User: The target is the bacillithiol system redox-active protein YtxJ from Ignavibacteriota: MQENQINIAPIQNLQEESFRQLLVEPIVVLYKHSPSCGVSLFAQSEILQFALKHTEIPVYQVDVLRQRPLSTLIATETGIPHKSPQVILLREGKPLWNTSHFKIRATTLADVIAKV

The starting binder is a nanobody, numbered sequentially: QVQLVESGGGVVQTGDSLMLSCTVSGHLSGVILEGWFRQTPRKQREFVAAIEPYFGIPIYGNSVKGRFTVSRDNAKNMVYLRMNSLKPEDTAVYFCAVLVLELDDDGQLEWKFYWGQGTQVTVSS

Co-folded model of the target and the binder:
Amino acid sequence: MQENQINIAPIQNLQEESFRQLLVEPIVVLYKHSPSCGVSLFAQSEILQFALKHTEIPVYQVDVLRQRPLSTLIATETGIPHKSPQVILLREGKPLWNTSHFKIRATTLADVIAKV
Amino acid sequence: QVQLVESGGGVVQTGDSLMLSCTVSGHLSGVILEGWFRQTPRKQREFVAAIEPYFGIPIYGNSVKGRFTVSRDNAKNMVYLRMNSLKPEDTAVYFCAVLVLELDDDGQLEWKFYWGQGTQVTVSS
């Protein structure tokens, strides 16, 4: 038994007090999740698939219903209109790309990451 | 208390097939994935394959796609990994894993892994 094995989750939930730390990261994937819709279940599966294959890329999840102030702050600070589900790629705090709903695909996200 | 018990590991030759199984027991809520990771000495644990239990969608790591198949027996609460066309590079300890998303004491969502003890797979040239 190896109890000391790292319990490193592929996705972290973002807390409001940590948002500024994202702004200095070289690359961050920010995922807005709505637990009340089936489109978000599909999107979460796609984001998870990406995260499991790209462990070097930080991936953060925001629950748009439980964390409305954070969801609003993200839209204001990035200039990207709010949608859910939505994924936003940040490079040193600047939004390079985003998409939403059924367009959220692990393969698309991997392709975008490869070109930055 | 959650327990994950792997079986089916062993020594095989290049090109062989092998099937691993994992029994998942205990009380789990918020299960997101059930699957397999592997590790060689001095390397980070690598994702192999998993299945999302709600939609039944399999997910594969790039190095095993097309060769490995993950599946689930819901009645027995077991997860399987069929490994075909094995290569020496597949030699590793294989860990059964369950990823959950649950609320912590502060009411915040937290992603957590539960791990089995591992089973050795050795692929000879």

Model: All structures and binding changes here are computed predictions, not experimental observations.

User: What does W111Y do? In the binder's CDR3 loop, Trp111 rests against target Ile11, Gln12 and Gln44 and hydrogen-bonds to Asn13.

Model: The mutant comes out behind the starting design in the prediction. Tyr111 contacts target Ile11 and Gln61 and hydrogen-bonds to Gln44 and Gln61, but leaves Gln12 and Asn13. In this setting, the new bonds apparently do not repay the loss of the larger ring.

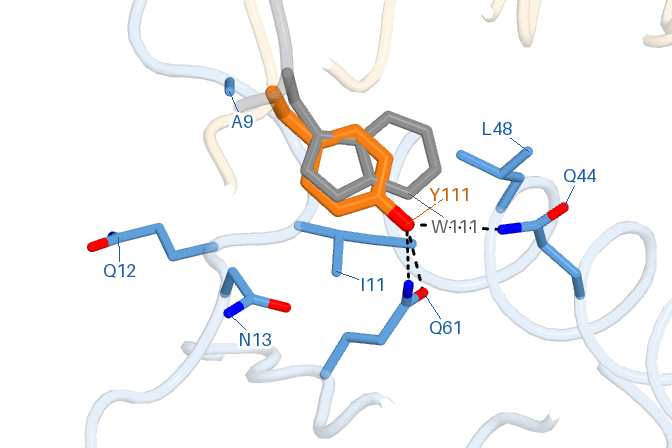
W111Y near target Ile11, Asn13, Gln44 and Gln61, with the old side chain gray, the new one orange and target residues blue. Throughout, dashed lines are the polar contacts of just the one model drawn; the text counts only contacts that most of the models share.

User: What about L99F, L101S and W111Q together in CDR3? Binder Leu99 lies against target Pro10, Leu101 grazes Asn13, Gln44 and Gln61, and Trp111 sits as before.

Model: This one falls far behind in the prediction, with no reliable bound structure. Replacing large hydrophobic side chains with polar ones may undermine the loop, but no single edit can be blamed.

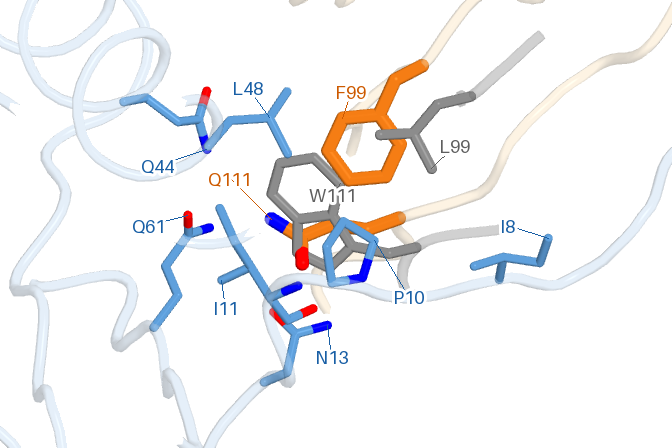
W111Q and L99F near target Pro10, Ile11 and Gln44.

User: And L33F? Binder Leu33, in CDR1, touches target Leu48.

Model: The prediction puts it far behind, and its placement on the target is uncertain. A rigid aromatic ring may be too bulky beside the helix carrying Leu48.

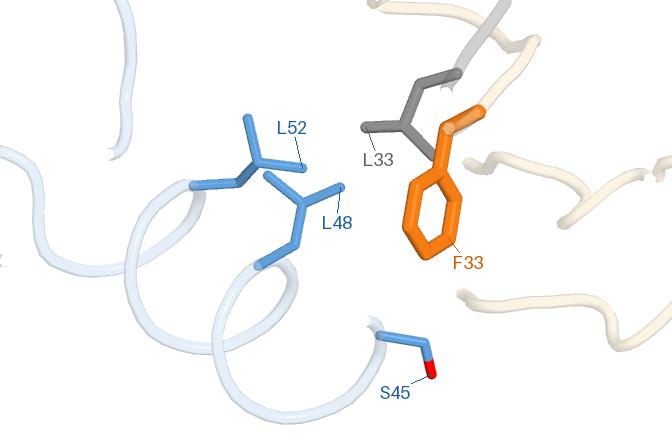
L33F near target Ser45, Leu48 and Leu52.

User: How does I57T fare? Binder Ile57, in CDR2, only brushes target Ser45.

Model: It comes out ahead in the prediction and becomes the best design so far. Thr57 makes no lasting target contact, but the binder shifts. Its Leu109 backbone now hydrogen-bonds to target Asn13, and Trp111 trades its bond to Asn13 for one to Gln61. Binder Trp111 also leaves target Gln12, and Phe55 leaves Leu41. The benefit probably comes indirectly, through this repositioning.

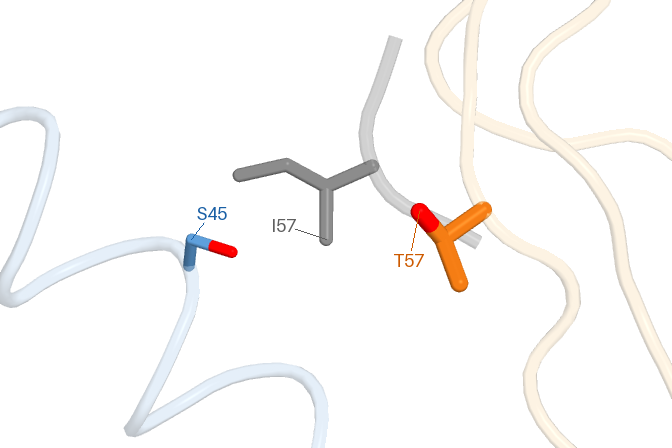
I57T beside target Ser45.

User: On that background, what about Q108L, W111Y and F113W in CDR3? Binder Gln108 touches target Asn13 and hydrogen-bonds to Gln67. Trp111 contacts Pro10, Ile11, Gln44 and Leu48 and bonds to Gln61, while Phe113 rests on Pro10.

Model: The prediction places this mutant ahead, so all three edits are carried forward. Leu108 nestles against target Asn13, Asp63, Arg66 and Gln67. Tyr111 touches Pro10 and Ile11 and hydrogen-bonds to Gln44 and Gln61. Trp113 contacts Pro10 and Leu52 and bonds to the Ile8 backbone. The binder's Gly107 backbone also regains a bond to target Arg66. Since W111Y alone came out behind earlier, its value may depend on the accompanying edits or the shifted pose.

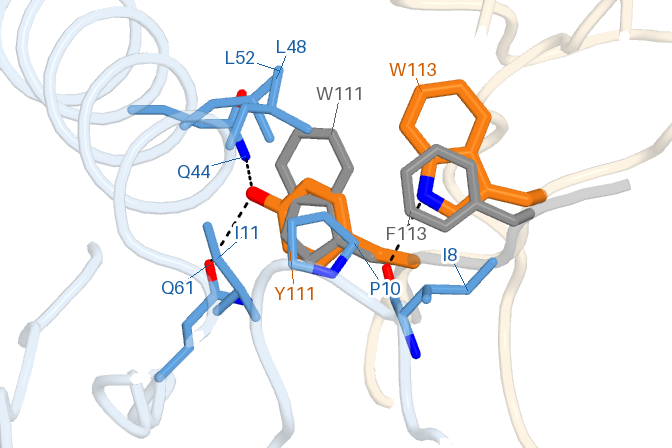
W111Y and F113W near target Ile8, Pro10, Gln44, Leu52 and Gln61.

User: What happens with L109Q? Binder Leu109, in CDR3, engages the target only through its backbone bond to Asn13.

Model: This mutant moves ahead in the prediction and is now the best design so far. Gln109 keeps that bond and adds hydrogen bonds to target His33, Gln44 and Gln61. An amide can both donate and accept such bonds, which likely suits this polar patch. Binder Tyr111 also settles against target Gln61, though Trp113 loses its bond to Ile8.

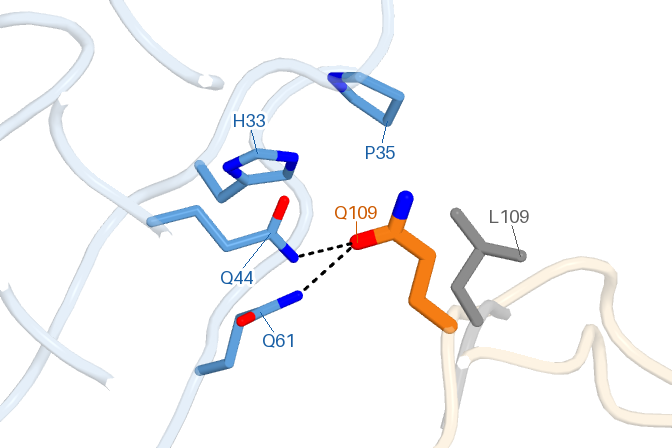
L109Q near target His33, Pro35, Gln44 and Gln61.

User: Consider E52N, Q109R and Y111M. Binder Glu52, in CDR2, hydrogen-bonds to target Ser45. Gln109 makes the bonds just described, and Tyr111 touches Pro10, Ile11, Gln44 and Gln61, bonding to both glutamines.

Model: The combination lands far behind in the prediction. Asn52 has no stable target contact, Arg109 retains only the backbone bond to Asn13, and Met111 only touches Ile11 and Gln44. The lost side-chain hydrogen bonds are a plausible cause, though each edit's share is unknown.

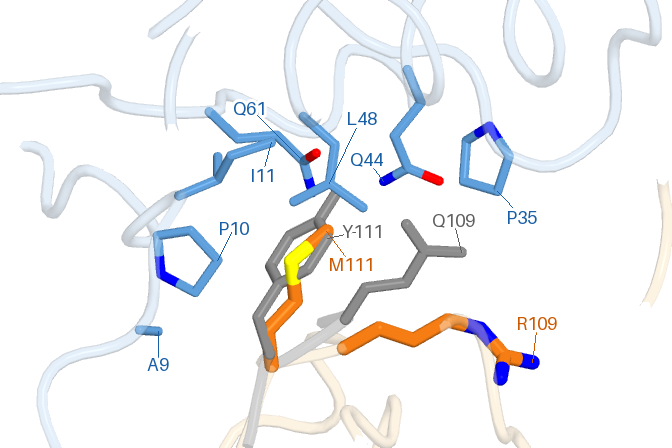
Y111M and Q109R near target Ile11, Gln44 and Gln61.

User: What about I32V? Binder Ile32, in CDR1, leans on target Leu48.

Model: It comes out behind in the prediction. The shorter valine hardly reaches Leu48. Binder Tyr111 picks up that contact, but both it and Gln109 lose their bonds to target Gln61. Isoleucine's extra carbon may help hold the neighboring loop in place.

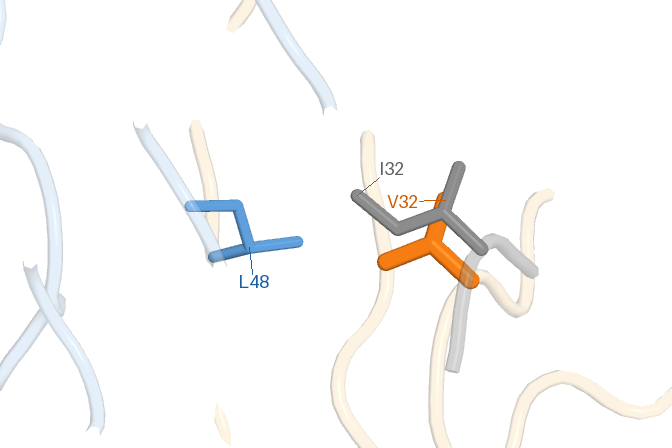
I32V beside target Leu48.

User: And Y54I? Binder Tyr54, in CDR2, has no persistent target contact in the best design so far.

Model: The two are about level in the prediction, so Tyr54 stays. Isoleucine makes no persistent contact either, suggesting that this position contributes little in the current pose.

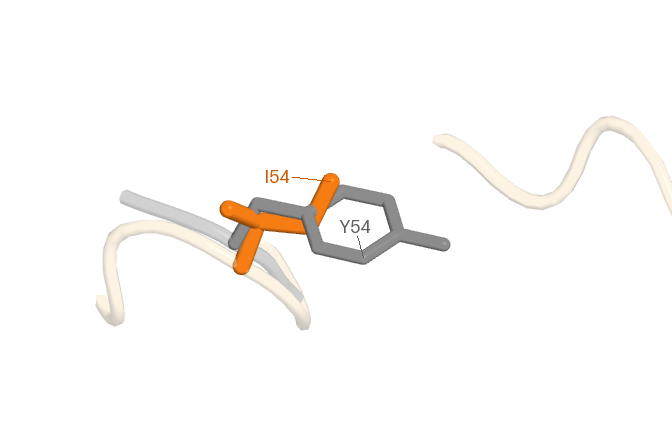
Y54I, with no target residue close enough to be drawn.

User: How do L101N, G107A and W113Q fare together in CDR3? Binder Leu101 skims target Gln44, the Gly107 backbone bonds to Arg66, and Trp113 lies against Ile8 and Leu52.

Model: They come out far behind in the prediction, without a dependable pose. Glutamine may cover the hydrophobic target patch poorly, and alanine permits fewer backbone shapes than glycine, but this mutant cannot separate the three effects.

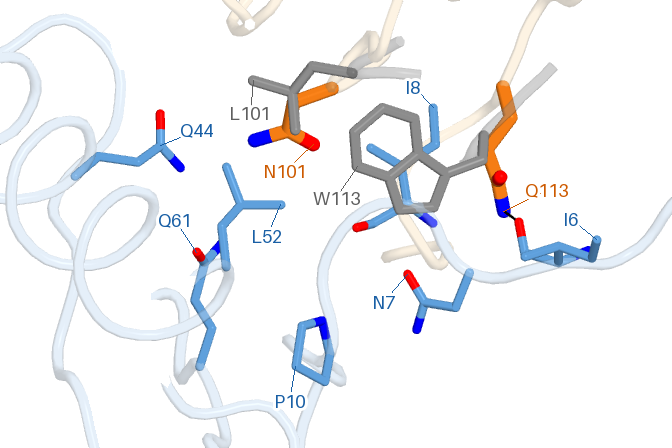
W113Q and L101N near target Ile8, Gln44 and Leu52.

User: What does W113Y do on its own, replacing the binder ring that touches target Ile8 and Leu52?

Model: The prediction is essentially unchanged, and Trp113 is kept. Tyr113 lies along target Ile8, Ala9 and Pro10. Binder Tyr111 moves its packing from target Gln44 to Leu48, while Leu33 loses Leu48 and Glu52 loses its bond to Ser45. Either aromatic ring seems able to cover this nonpolar stretch.

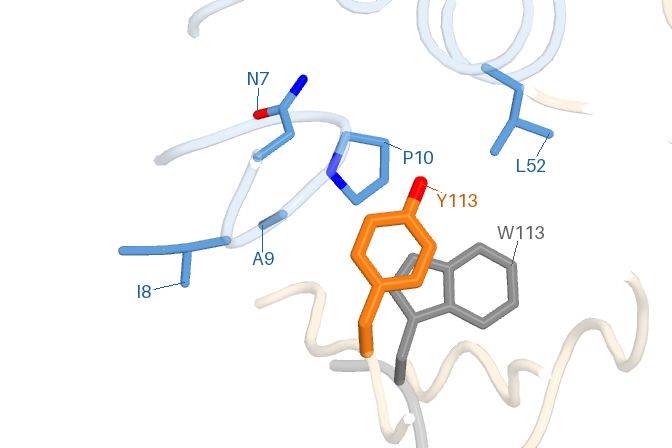
W113Y near target Ile8, Ala9, Pro10 and Leu52.

User: What about L33A, where binder Leu33 meets target Leu48?

Model: It roughly ties with the best design so far in the prediction and is not carried forward. Ala33 has no regular target contact, and binder Gly107 loses its bond to target Arg66. Given the phenylalanine result, this position seems to tolerate shrinking better than added bulk.

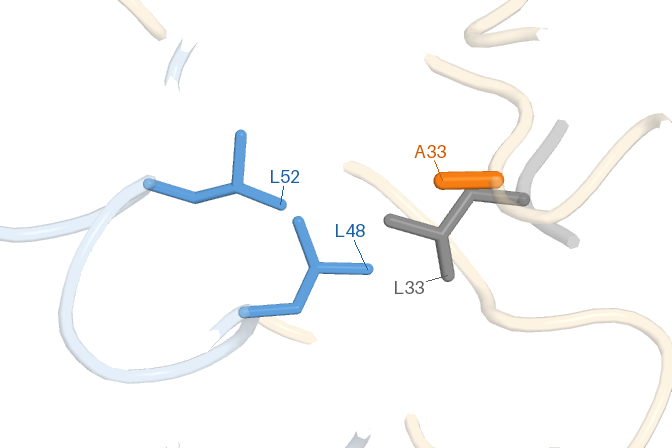
L33A near target Leu48 and Leu52.

User: Now take D104E, L108Y and Y111F in CDR3. Binder Asp104 grazes target Asn13, Leu108 contacts Asn13, Asp63, Arg66 and Gln67, and Tyr111 bonds to Gln44 and Gln61.

Model: The prediction leaves this mutant far behind. Glu104 makes no lasting contact, and Tyr108 touches only target Arg66 and Gln67. Phe111 still meets Pro10, Ile11 and Gln44 but lacks the hydroxyl for hydrogen bonding. Binder Gln109 also loses its bonds to target His33, Gln44 and Gln61. The broken polar network probably matters, although no edit is isolated.

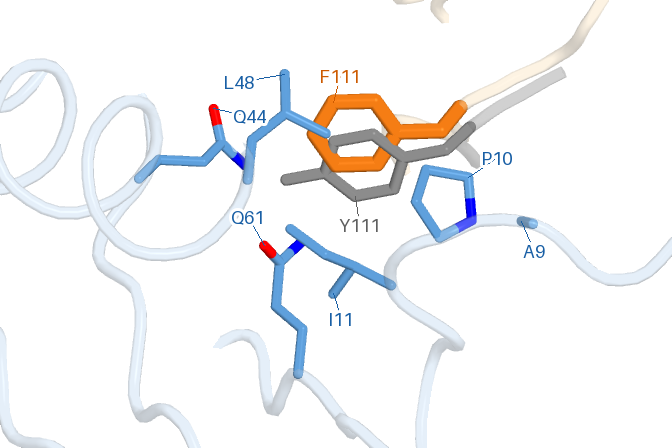
Y111F near target Pro10, Ile11, Gln44 and Gln61.

User: And L33W, L108Y and Y111L? Binder Leu33 touches target Leu48, Leu108 sits between Asn13 and Arg66, and Tyr111 bonds to Gln44 and Gln61.

Model: This set ends up far behind in the prediction, and no trustworthy complex emerges. Crowding at binder position 33 would fit the phenylalanine result, but the bulkier residue at 108 or the lost ring and hydroxyl at 111 could also contribute.

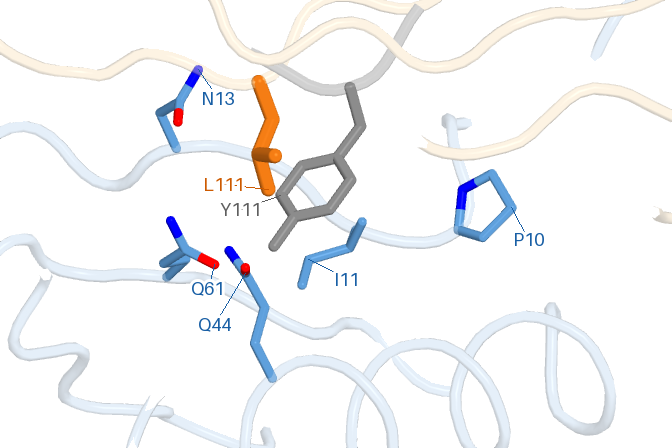
Y111L near target Ile11, Gln44 and Gln61.

User: What does L101N do alone? Binder Leu101 makes only glancing contact with target Gln44.

Model: It comes out far behind in the prediction. Asn101 skims Gln44 too, so direct contact does not explain the drop. Binder Gln109 loses its bond to target Gln61, and Tyr111 no longer rests on that residue. Leucine may support the shape of CDR3, which would also fit the combinations that put serine or asparagine here.

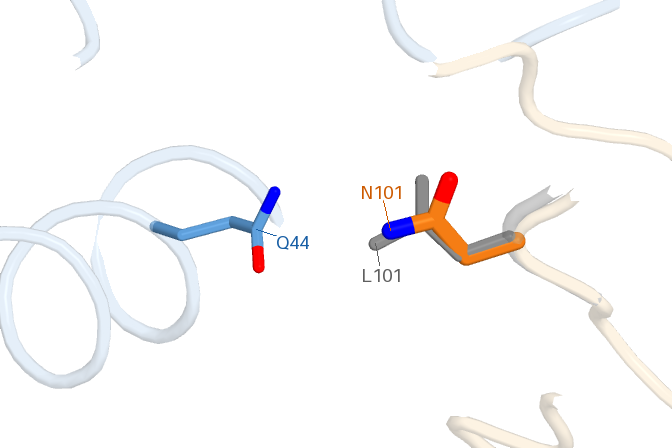
L101N beside target Gln44.

User: How about L108K? Binder Leu108 sits against target Asn13, Asp63, Arg66 and Gln67.

Model: In the prediction, the mutant trails far behind. Lys108 leaves those residues and touches target Gln15 instead. Binder Leu99 loses target Leu48, and Tyr111 loses its packing against Pro10 and Gln44. Despite the nearby Asp63, a positive charge may be unwelcome beside Arg66.

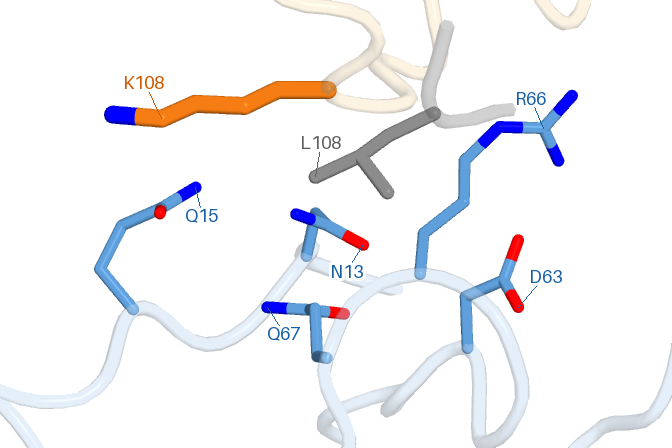
L108K near target Asn13, Gln15, Asp63, Arg66 and Gln67.

User: Which design is best overall?

Model: The one carrying I57T, Q108L, L109Q, W111Y and F113W comes out far ahead of the start in the prediction, with a confidently modelled interface.

Its sequence is: QVQLVESGGGVVQTGDSLMLSCTVSGHLSGVILEGWFRQTPRKQREFVAAIEPYFGTPIYGNSVKGRFTVSRDNAKNMVYLRMNSLKPEDTAVYFCAVLVLELDDDGLQEYKWYWGQGTQVTVSS

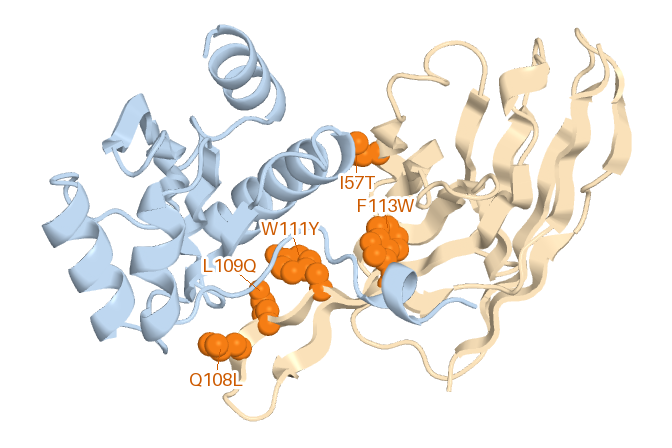
The whole final complex, with the target pale blue, the binder pale orange and side chains that differ from the start as orange spheres.

User: What does this target want from a binder?

Model: The predictions favor a CDR3 that combines hydrogen bonding with nonpolar cover. Binder Gln109 offers a neutral amide to target His33, Gln44 and Gln61, and Tyr111, in this setting, joins that network while covering Pro10 and Ile11. They also favor leucine at binder position 108, beside target Asn13 and Arg66, and an aromatic ring at 113, near target Ile8.

Around these, the predictions favor binder Ile32 against target Leu48, Leu101 as a likely loop support, and threonine over isoleucine at 57. Binder Leu99 on target Pro10 and Leu48, Phe47 on Leu52, and Ile59 on Gln49 and Lys53 add packing, though none was tested alone.

The predictions argue against aromatic bulk at binder position 33, shortening Ile32, a small polar residue at 101, lysine at 108, and combinations that dismantle the hydrogen bonds to target Gln44 and Gln61.